# Reshaping a minibinder against the toxin RelE

The surface our binder covered on the addiction module toxin RelE, from candidate phyla bacteria, took in one face of a helix, with greasy and charged side chains side by side, and the neighbouring loops. The binder, a helical protein of 79 residues, lay across it with its first and third helices. Every structure and binding outcome here was computed, not measured.

Target sequence: MEFRQLQKFSKELKRFSKKYRSLQADVAKLQDVLKMLPLGTGSKHWNKLHISDDGNIVIFKVRLSCASLKGQSLFRIIYAHNAKNKEVVLIDFIELYYKGEKANEDRDLIKEYLNSFI

Starting binder: DFEYKIRFMRSVKEKYAKLYNLSPEFRRKAEEEVRRVEEEMYRFEEENGDGDEETEDMLEFIFLNALSKLAKIFQAAQQ

In silico complex, binder last:
Amino acid sequence: MEFRQLQKFSKELKRFSKKYRSLQADVAKLQDVLKMLPLGTGSKHWNKLHISDDGNIVIFKVRLSCASLKGQSLFRIIYAHNAKNKEVVLIDFIELYYKGEKANEDRDLIKEYLNSFI
Amino acid sequence: DFEYKIRFMRSVKEKYAKLYNLSPEFRRKAEEEVRRVEEEMYRFEEENGDGDEETEDMLEFIFLNALSKLAKIFQAAQQ
Repeated sequence: MEFRQLQKFSKELKRFSKKYRSLQADVAKLQDVLKMLPLGTGSKHWNKLHISDDGNIVIFKVRLSCASLKGQSLFRIIYAHNAKNKEVVLIDFIELYYKGEKANEDRDLIKEYLNSFI
Repeated sequence: DFEYKIRFMRSVKEKYAKLYNLSPEFRRKAEEEVRRVEEEMYRFEEENGDGDEETEDMLEFIFLNALSKLAKIFQAAQQ
């Protein structure tokens, strides 16, 4: 299993970390959980957005709890569980956004991601 | 719901204790973490009531922190 931060995610994490100082640690805790539970916990903070036609790529939306916000889950993470390569599962962080800035994920980013693995 | 989180934590502990064939020492460490989290969640629920978004977010925060600690216990046991 390998974790990757795609360009948009990495850029937004850097930007938000300036104000929300815990955010990198909050993401690291999510990564610890994903090592054990890559398909999530089944809690209402975890949503499956899409399954590719061959079932090898699943897109998740997770409500990320932020310690700098007293535990409030006001960030959203879009990640892919990508089993396209049979030898290594990829966890690709596609997007990070704050509910105060926008309501929903960028669907074009998800489409671009999925299309790159055709 | 915090009852779901409690049952889920116990299920994960049992599954991974068996999967990794944990020693009694690591089984005890995992059990202690589950018990600590149960007490923390009950205490938080009692102090803050139920049903609002901030309470649900904090319970999820406690839950994910606990799962992170369990993951580290399981990783340490794989050496």

Each round mutated the binder and compared the result with the best design so far.

## Round 1: D to H at position 57, Q to E at position 75

Compared with the starting design, these mutations were predicted to reduce affinity. The binder's D57 had hydrogen-bonded to the target's H45 and the backbone of S73, while Q75 only grazed the target's K35. No reliable pose emerged for the mutant. We might suspect the loss of D57, but with two changes we could not be sure. We kept neither.

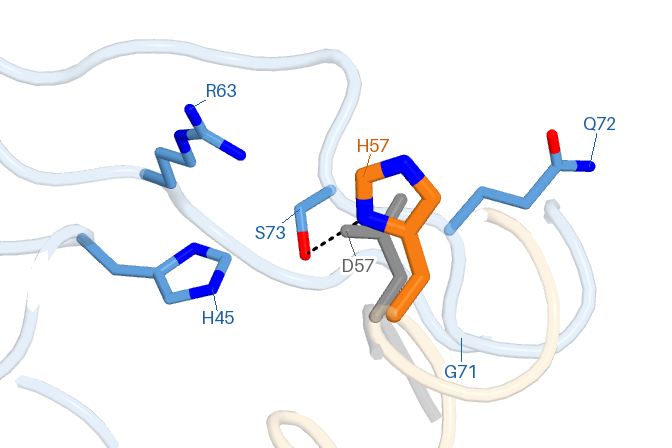
D to H at position 57 near the target's H45, R63 and S73, with the old side chain gray, the new one orange and target residues blue. Only one of the repeated predictions is pictured each time, with dashes for its possible hydrogen bonds; the discussion ignores those that don't recur across predictions.

## Round 2: S to V at position 68

When we introduced S to V at position 68, we saw much looser predicted binding. The serine had rested against the target's K29 and hydrogen-bonded to its D32. The mutant could not be placed with confidence, but valine has no hydroxyl, and its branched, greasy side chain probably suited this charged spot poorly. Serine stayed.

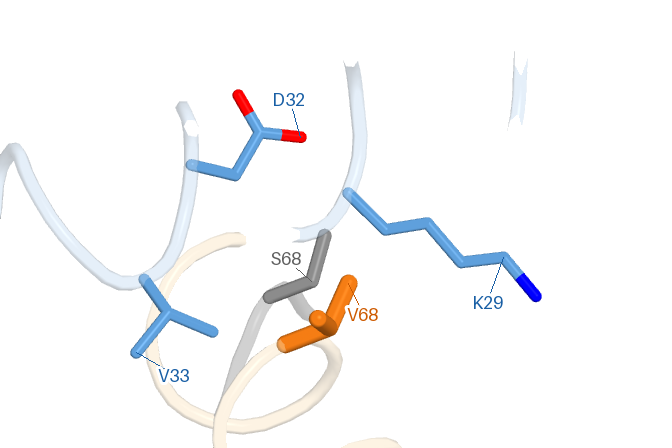
S to V at position 68, with the target's K29, D32 and V33.

## Round 3: F to M at position 61, A to Y at position 71

Within the binder, these changes increased predicted affinity. M61 lay against the target's S65, A67 and G71, as phenylalanine had. At position 71, alanine had touched only the target's M36, whereas tyrosine also covered D32 and K35, plausibly filling open space along that helix. The binder's D57 also gained a salt bridge to the target's R63 and a backbone hydrogen bond to S65. We carried both mutations forward.

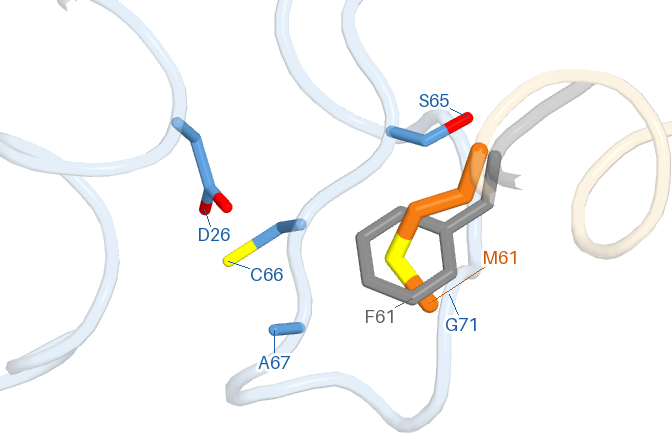
F to M at position 61, with the target's S65, A67 and G71.

## Round 4: Y to M at position 16

What Y to M at position 16 did to predicted binding was weaken it. The tyrosine, in the first helix, had leaned on the target's M36 and hydrogen-bonded to its backbone. Methionine kept the packing but gave up both the bond and the ring, and either loss might have mattered. We set it aside.

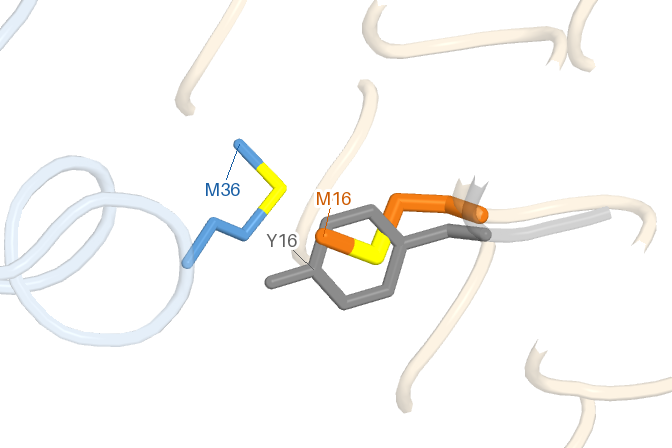
Y to M at position 16, with the target's M36.

## Round 5: Y to F at position 16

Predicted binding after Y to F at position 16 improved. Phenylalanine also lost the hydrogen bond while staying against the target's M36. So the hydroxyl was dispensable, and methionine had probably lacked the ring, a flat surface that pairs well with M36's sulfur-bearing side chain. This became the best design so far.

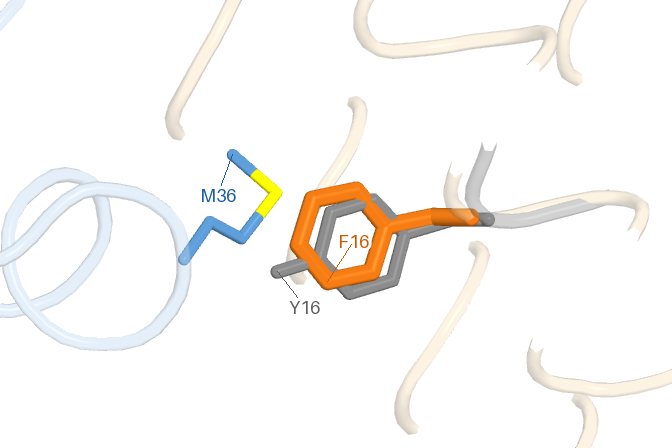
Y to F at position 16, with the target's M36.

## Round 6: E to D at position 56

The binder bearing E to D at position 56 was predicted to perform like the best design so far. Glutamate had only brushed the target's K44 and H45. Aspartate formed a salt bridge with K44, but the one between the binder's K72 and the target's D32 disappeared. Perhaps these cancelled, or neither was worth much. We kept glutamate.

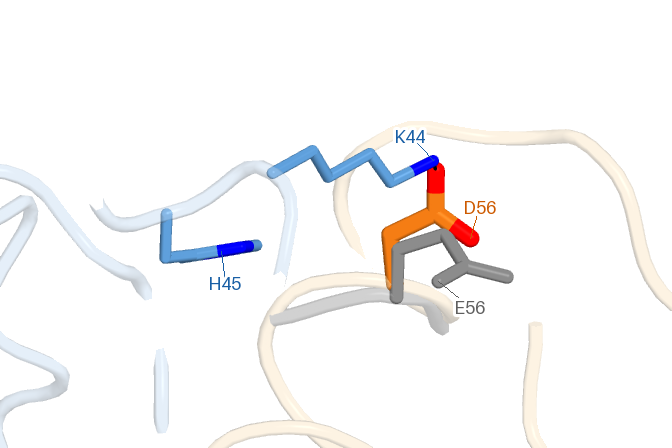
E to D at position 56, with the target's K44 and H45.

## Round 7: M to F at position 61

Going back from M to F at position 61 was predicted to preserve affinity. Both residues covered the target's S65, A67 and G71, although D57's bond to S65 and K72's salt bridge dropped out. This suggested that Y71 had supplied most of the gain in round 3. Methionine remained.

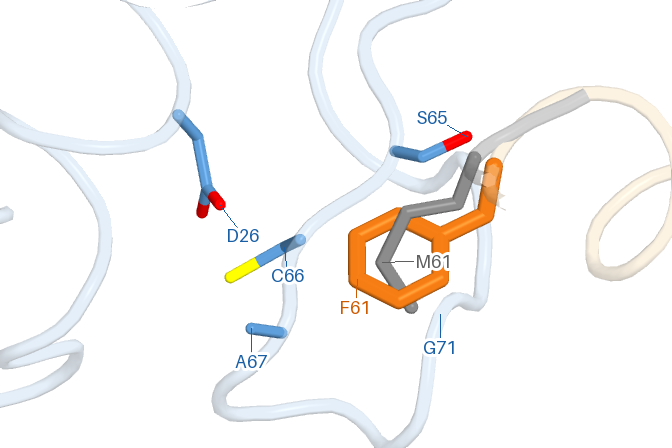
M to F at position 61, with the target's S65, A67 and G71.

## Round 8: Y to L at position 4, L to M at position 67

With these mutations, we saw looser predicted binding. M67 reached beyond the target's V33 to M36 and L37. But where Y4 had hydrogen-bonded to the backbone of the target's T41 and rested on G42, leucine found no lasting contact. The binder's E60 also lost its bond to the target's S43. A weaker hold on that loop may have outweighed the extra packing, and we dropped both.

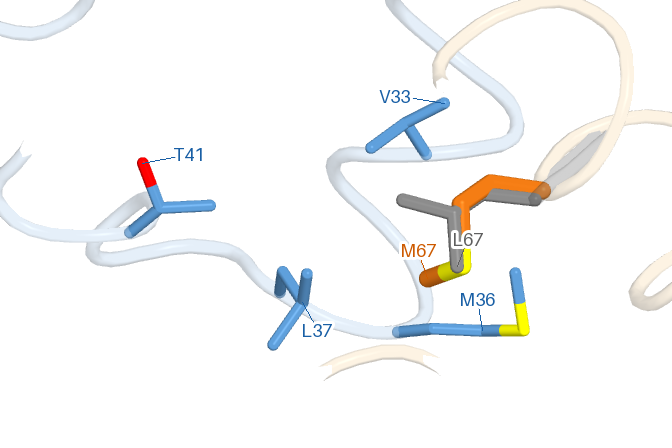
L to M at position 67, with the target's V33, M36 and L37.

## Round 9: D to S at position 57, F to L at position 74

These changes sharply decreased predicted affinity, and left no trustworthy pose. D57 had been hydrogen-bonded to the target's H45, S65 and S73, and F74 had lain on its M36. Both replacements were smaller, and either could have been responsible. Neither was retained.

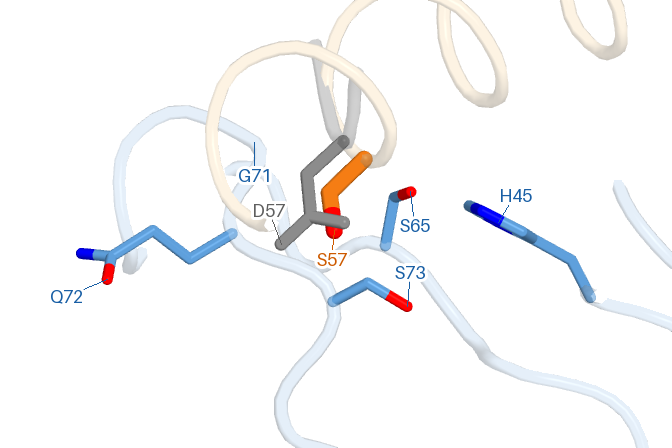
D to S at position 57, with the target's H45, S65 and S73.

## Round 10: D to T at position 57, L to V at position 67

What this pair did to predicted binding was weaken it greatly. V67 added contact with the target's M36 and L37, but T57 merely touched H45, with all of aspartate's hydrogen bonds gone. The binder's first helix also lost contacts with the target's L37 and T41. New bonds elsewhere evidently did not compensate, and we discarded the pair.

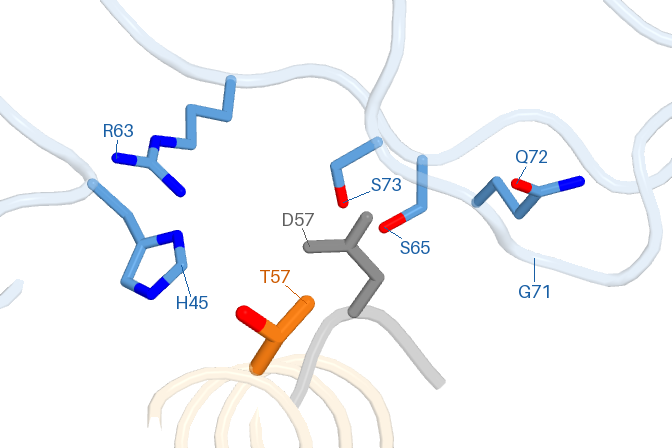
D to T at position 57, with the target's H45, S65 and S73.

## Round 11: E to Y at position 60, L to Q at position 67

Predicted binding after these mutations deteriorated badly. Y60 traded glutamate's hydrogen bond to the target's S43 for one to the backbone of R63. Q67 put a polar amide against the target's greasy V33 and L37. Extra bulk or a poorly satisfied amide could each explain the result, and we kept neither.

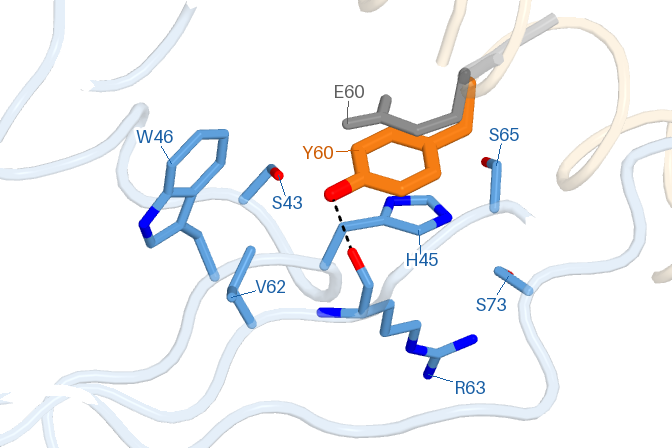
E to Y at position 60, with the target's S43, H45 and R63.

## Round 12: E to D at position 56, M to Q at position 58

The binder bearing both was predicted to fall far short of the best design so far. D56 again paired with the target's K44. Where M58 had skimmed the target's K70 and G71, glutamine bonded to the K70 backbone, while the neighbouring D57 lost its bond to the target's H45. Since D56 alone had been neutral, suspicion fell on Q58, alone or in combination. Both were dropped.

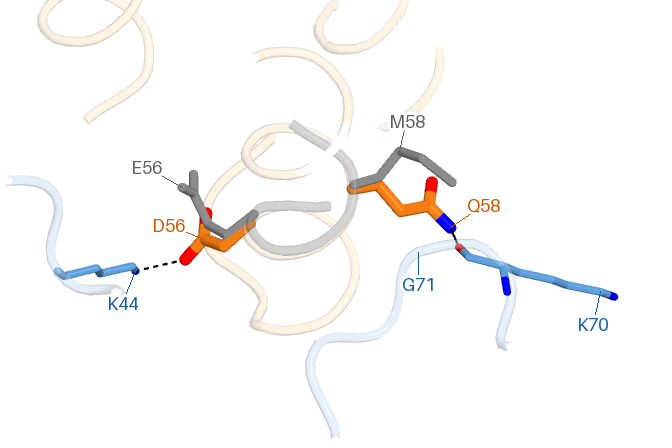
E to D at position 56 and M to Q at position 58, with the target's K44, K70 and G71.

## Round 13: D to N at position 57

D to N at position 57 was predicted to reduce affinity severely. Asparagine has nearly aspartate's shape, yet it only touched the target's H45, and the bonds to H45, S65 and S73 vanished. The binder's N65 also let go of the target's K29. This single change suggested that the site needed the charged carboxylate, consistent with the histidine, serine and threonine variants. Aspartate stayed.

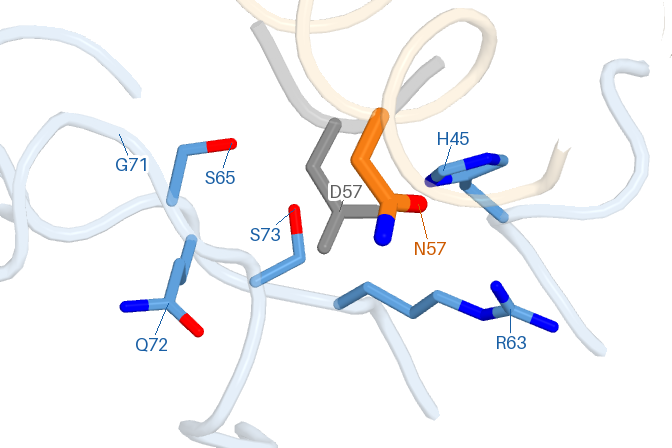
D to N at position 57, with the target's H45, R63 and S73.

## Round 14: M to F at position 58, K to G at position 72

On introducing these, we saw looser predicted binding. F58, like methionine, hardly met the target's K70 and G71. G72 gave up lysine's salt bridge to the target's D32. That bridge had been lost harmlessly before, so glycine's tendency to destabilize helices was another candidate, as was F58 itself. We took neither forward.

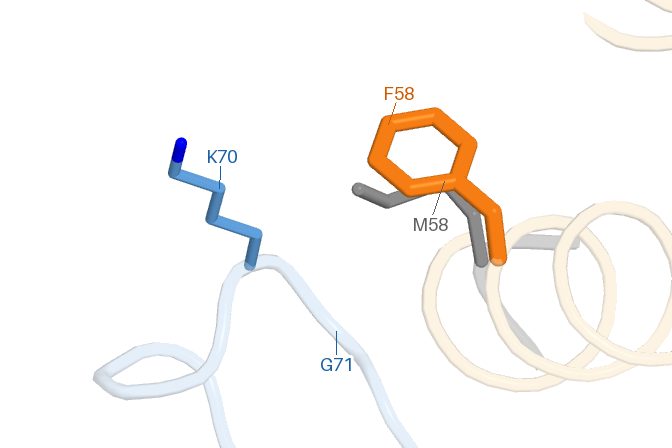
M to F at position 58, with the target's K70 and G71.

## Round 15: N to D at position 65, L to V at position 67

Within the binder, these changes greatly decreased predicted affinity. D65 turned a hydrogen bond with the target's K29 into a salt bridge, and V67 touched its V33 and M36. Farther away, Y4 and D57 lost their bonds to the target's T41 and S65. Valine, a poor helix former, also featured in round 10, but was never tested alone. We left both behind.

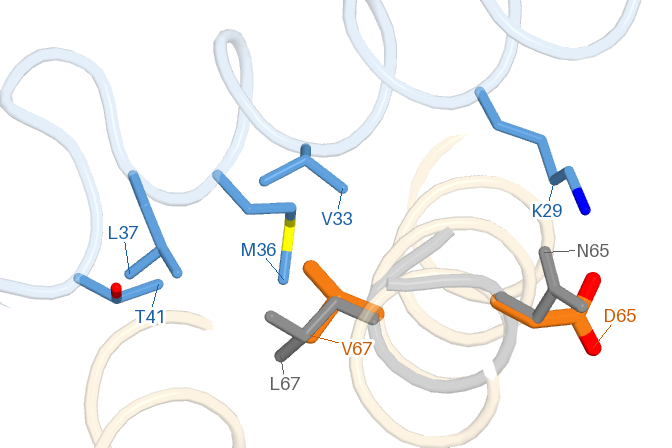
L to V at position 67 and N to D at position 65, with the target's K29, V33 and M36.

## Round 16: E to N at position 56

What E to N at position 56 did to predicted binding was leave it much as it was. Glutamate had grazed the target's K44 and H45, and asparagine grazed only H45. Charge apparently mattered little at this edge of the interface. We stayed with glutamate.

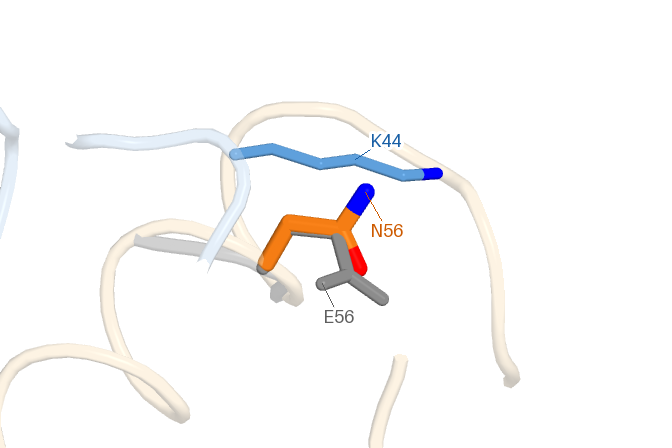
E to N at position 56, with the target's K44.

## Round 17: F to P at position 8, M to L at position 61

Predicted binding after this pair deteriorated steeply. P8 kept phenylalanine's contact with the target's T41 but lost L37, and proline may have distorted the first helix. L61 touched the target's S65 but no longer reached A67 or G71. Both patches shrank, so we could not divide the blame. Neither mutation was kept.

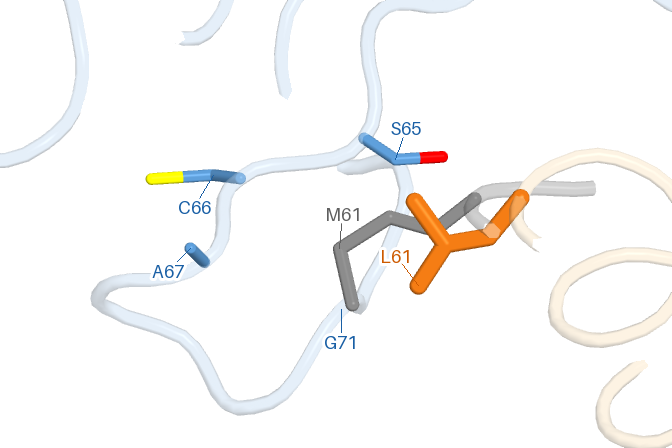
M to L at position 61, with the target's S65, A67 and G71.

## Round 18: V to A at position 37, E to R at position 54

The binder bearing these was predicted to outperform the best design so far. Its position 37, in the second helix, made no stable target contact before or after. E54, in the third, had brushed the target's Q72, and arginine had no lasting partner. The contacts did not explain the gain, though an effect on the binder's own fold was possible. We carried both forward.

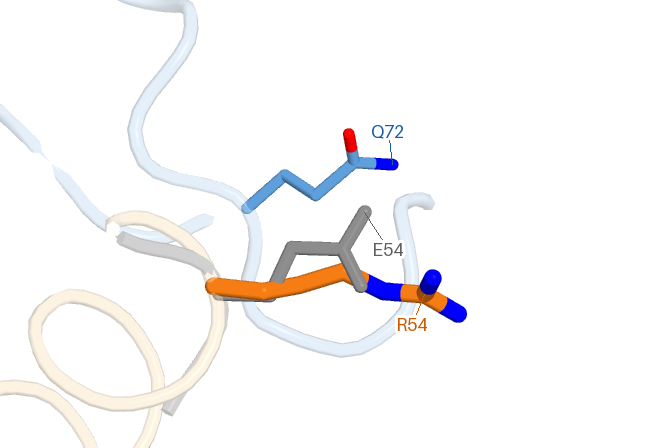
E to R at position 54, with the target's Q72.

## Round 19: L to Q at position 64, Y to L at position 71

Compared with the best design so far, these mutations were predicted to reduce affinity greatly. Q64 still met the target's V33 and W46, and L71 still met its D32, K35 and M36. The partners were unchanged, but a polar group now sat in a hydrophobic spot and a broad ring was gone. Either might have hurt, and we kept neither.

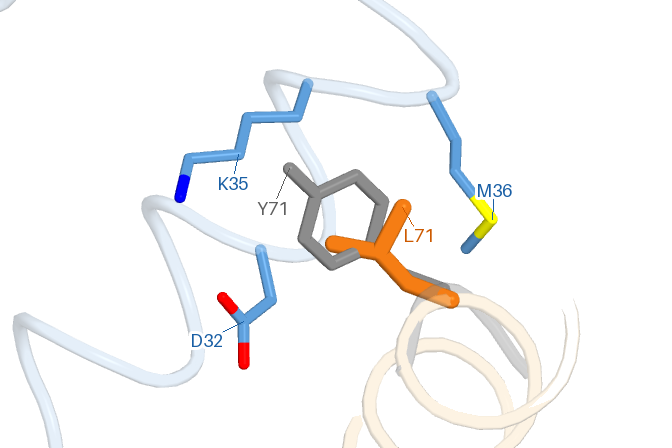
Y to L at position 71, with the target's D32, K35 and M36.

## The resulting design

The best design overall came from round 18. It carried F16, A37, R54, M61 and Y71, had a confidently modelled interface, and was predicted to bind far better than the start.

Final binder: DFEYKIRFMRSVKEKFAKLYNLSPEFRRKAEEEVRRAEEEMYRFEEENGDGDERTEDMLEMIFLNALSKLYKIFQAAQQ

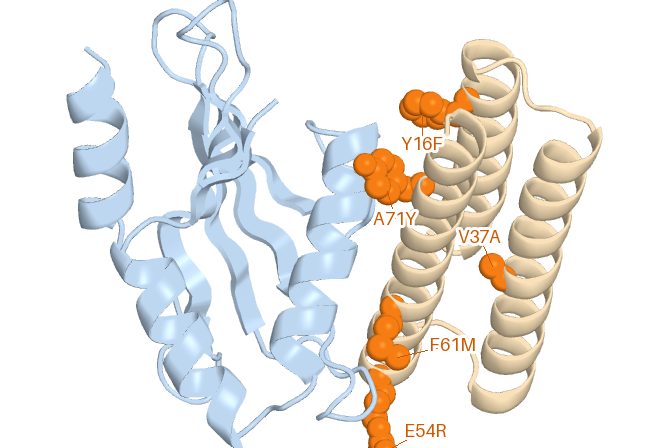
The whole final complex, with the target pale blue, the binder pale orange and the side chains that differ from the start as orange spheres.

## What this target wants from a binder

The predictions favored aspartate at binder position 57, facing the target's H45, R63, S65 and S73, and a small hydroxyl at 68, beside its K29 and D32. Around the target's M36 they favored rings: phenylalanine at 16 and, less directly, tyrosine at 71. Methionine and phenylalanine served equally at 61, and position 56 accepted each polar residue tried.

On the weaker evidence of paired mutations, they favored keeping the binder's L64 and L67 on the target's V33, F74 on M36, Y4 and F8 along the loop around T41, and E60 and N65 as hydrogen-bonding partners for S43 and K29.

They argued against replacing D57, even with asparagine, and against valine at 68 or methionine at 16. More tentatively, they disfavored glutamine at 58 or on the hydrophobic patch, and proline, glycine or valine at the helical interface positions tested. A new salt bridge or hydrogen bond was no guarantee of tighter predicted binding, especially when established contacts slipped elsewhere.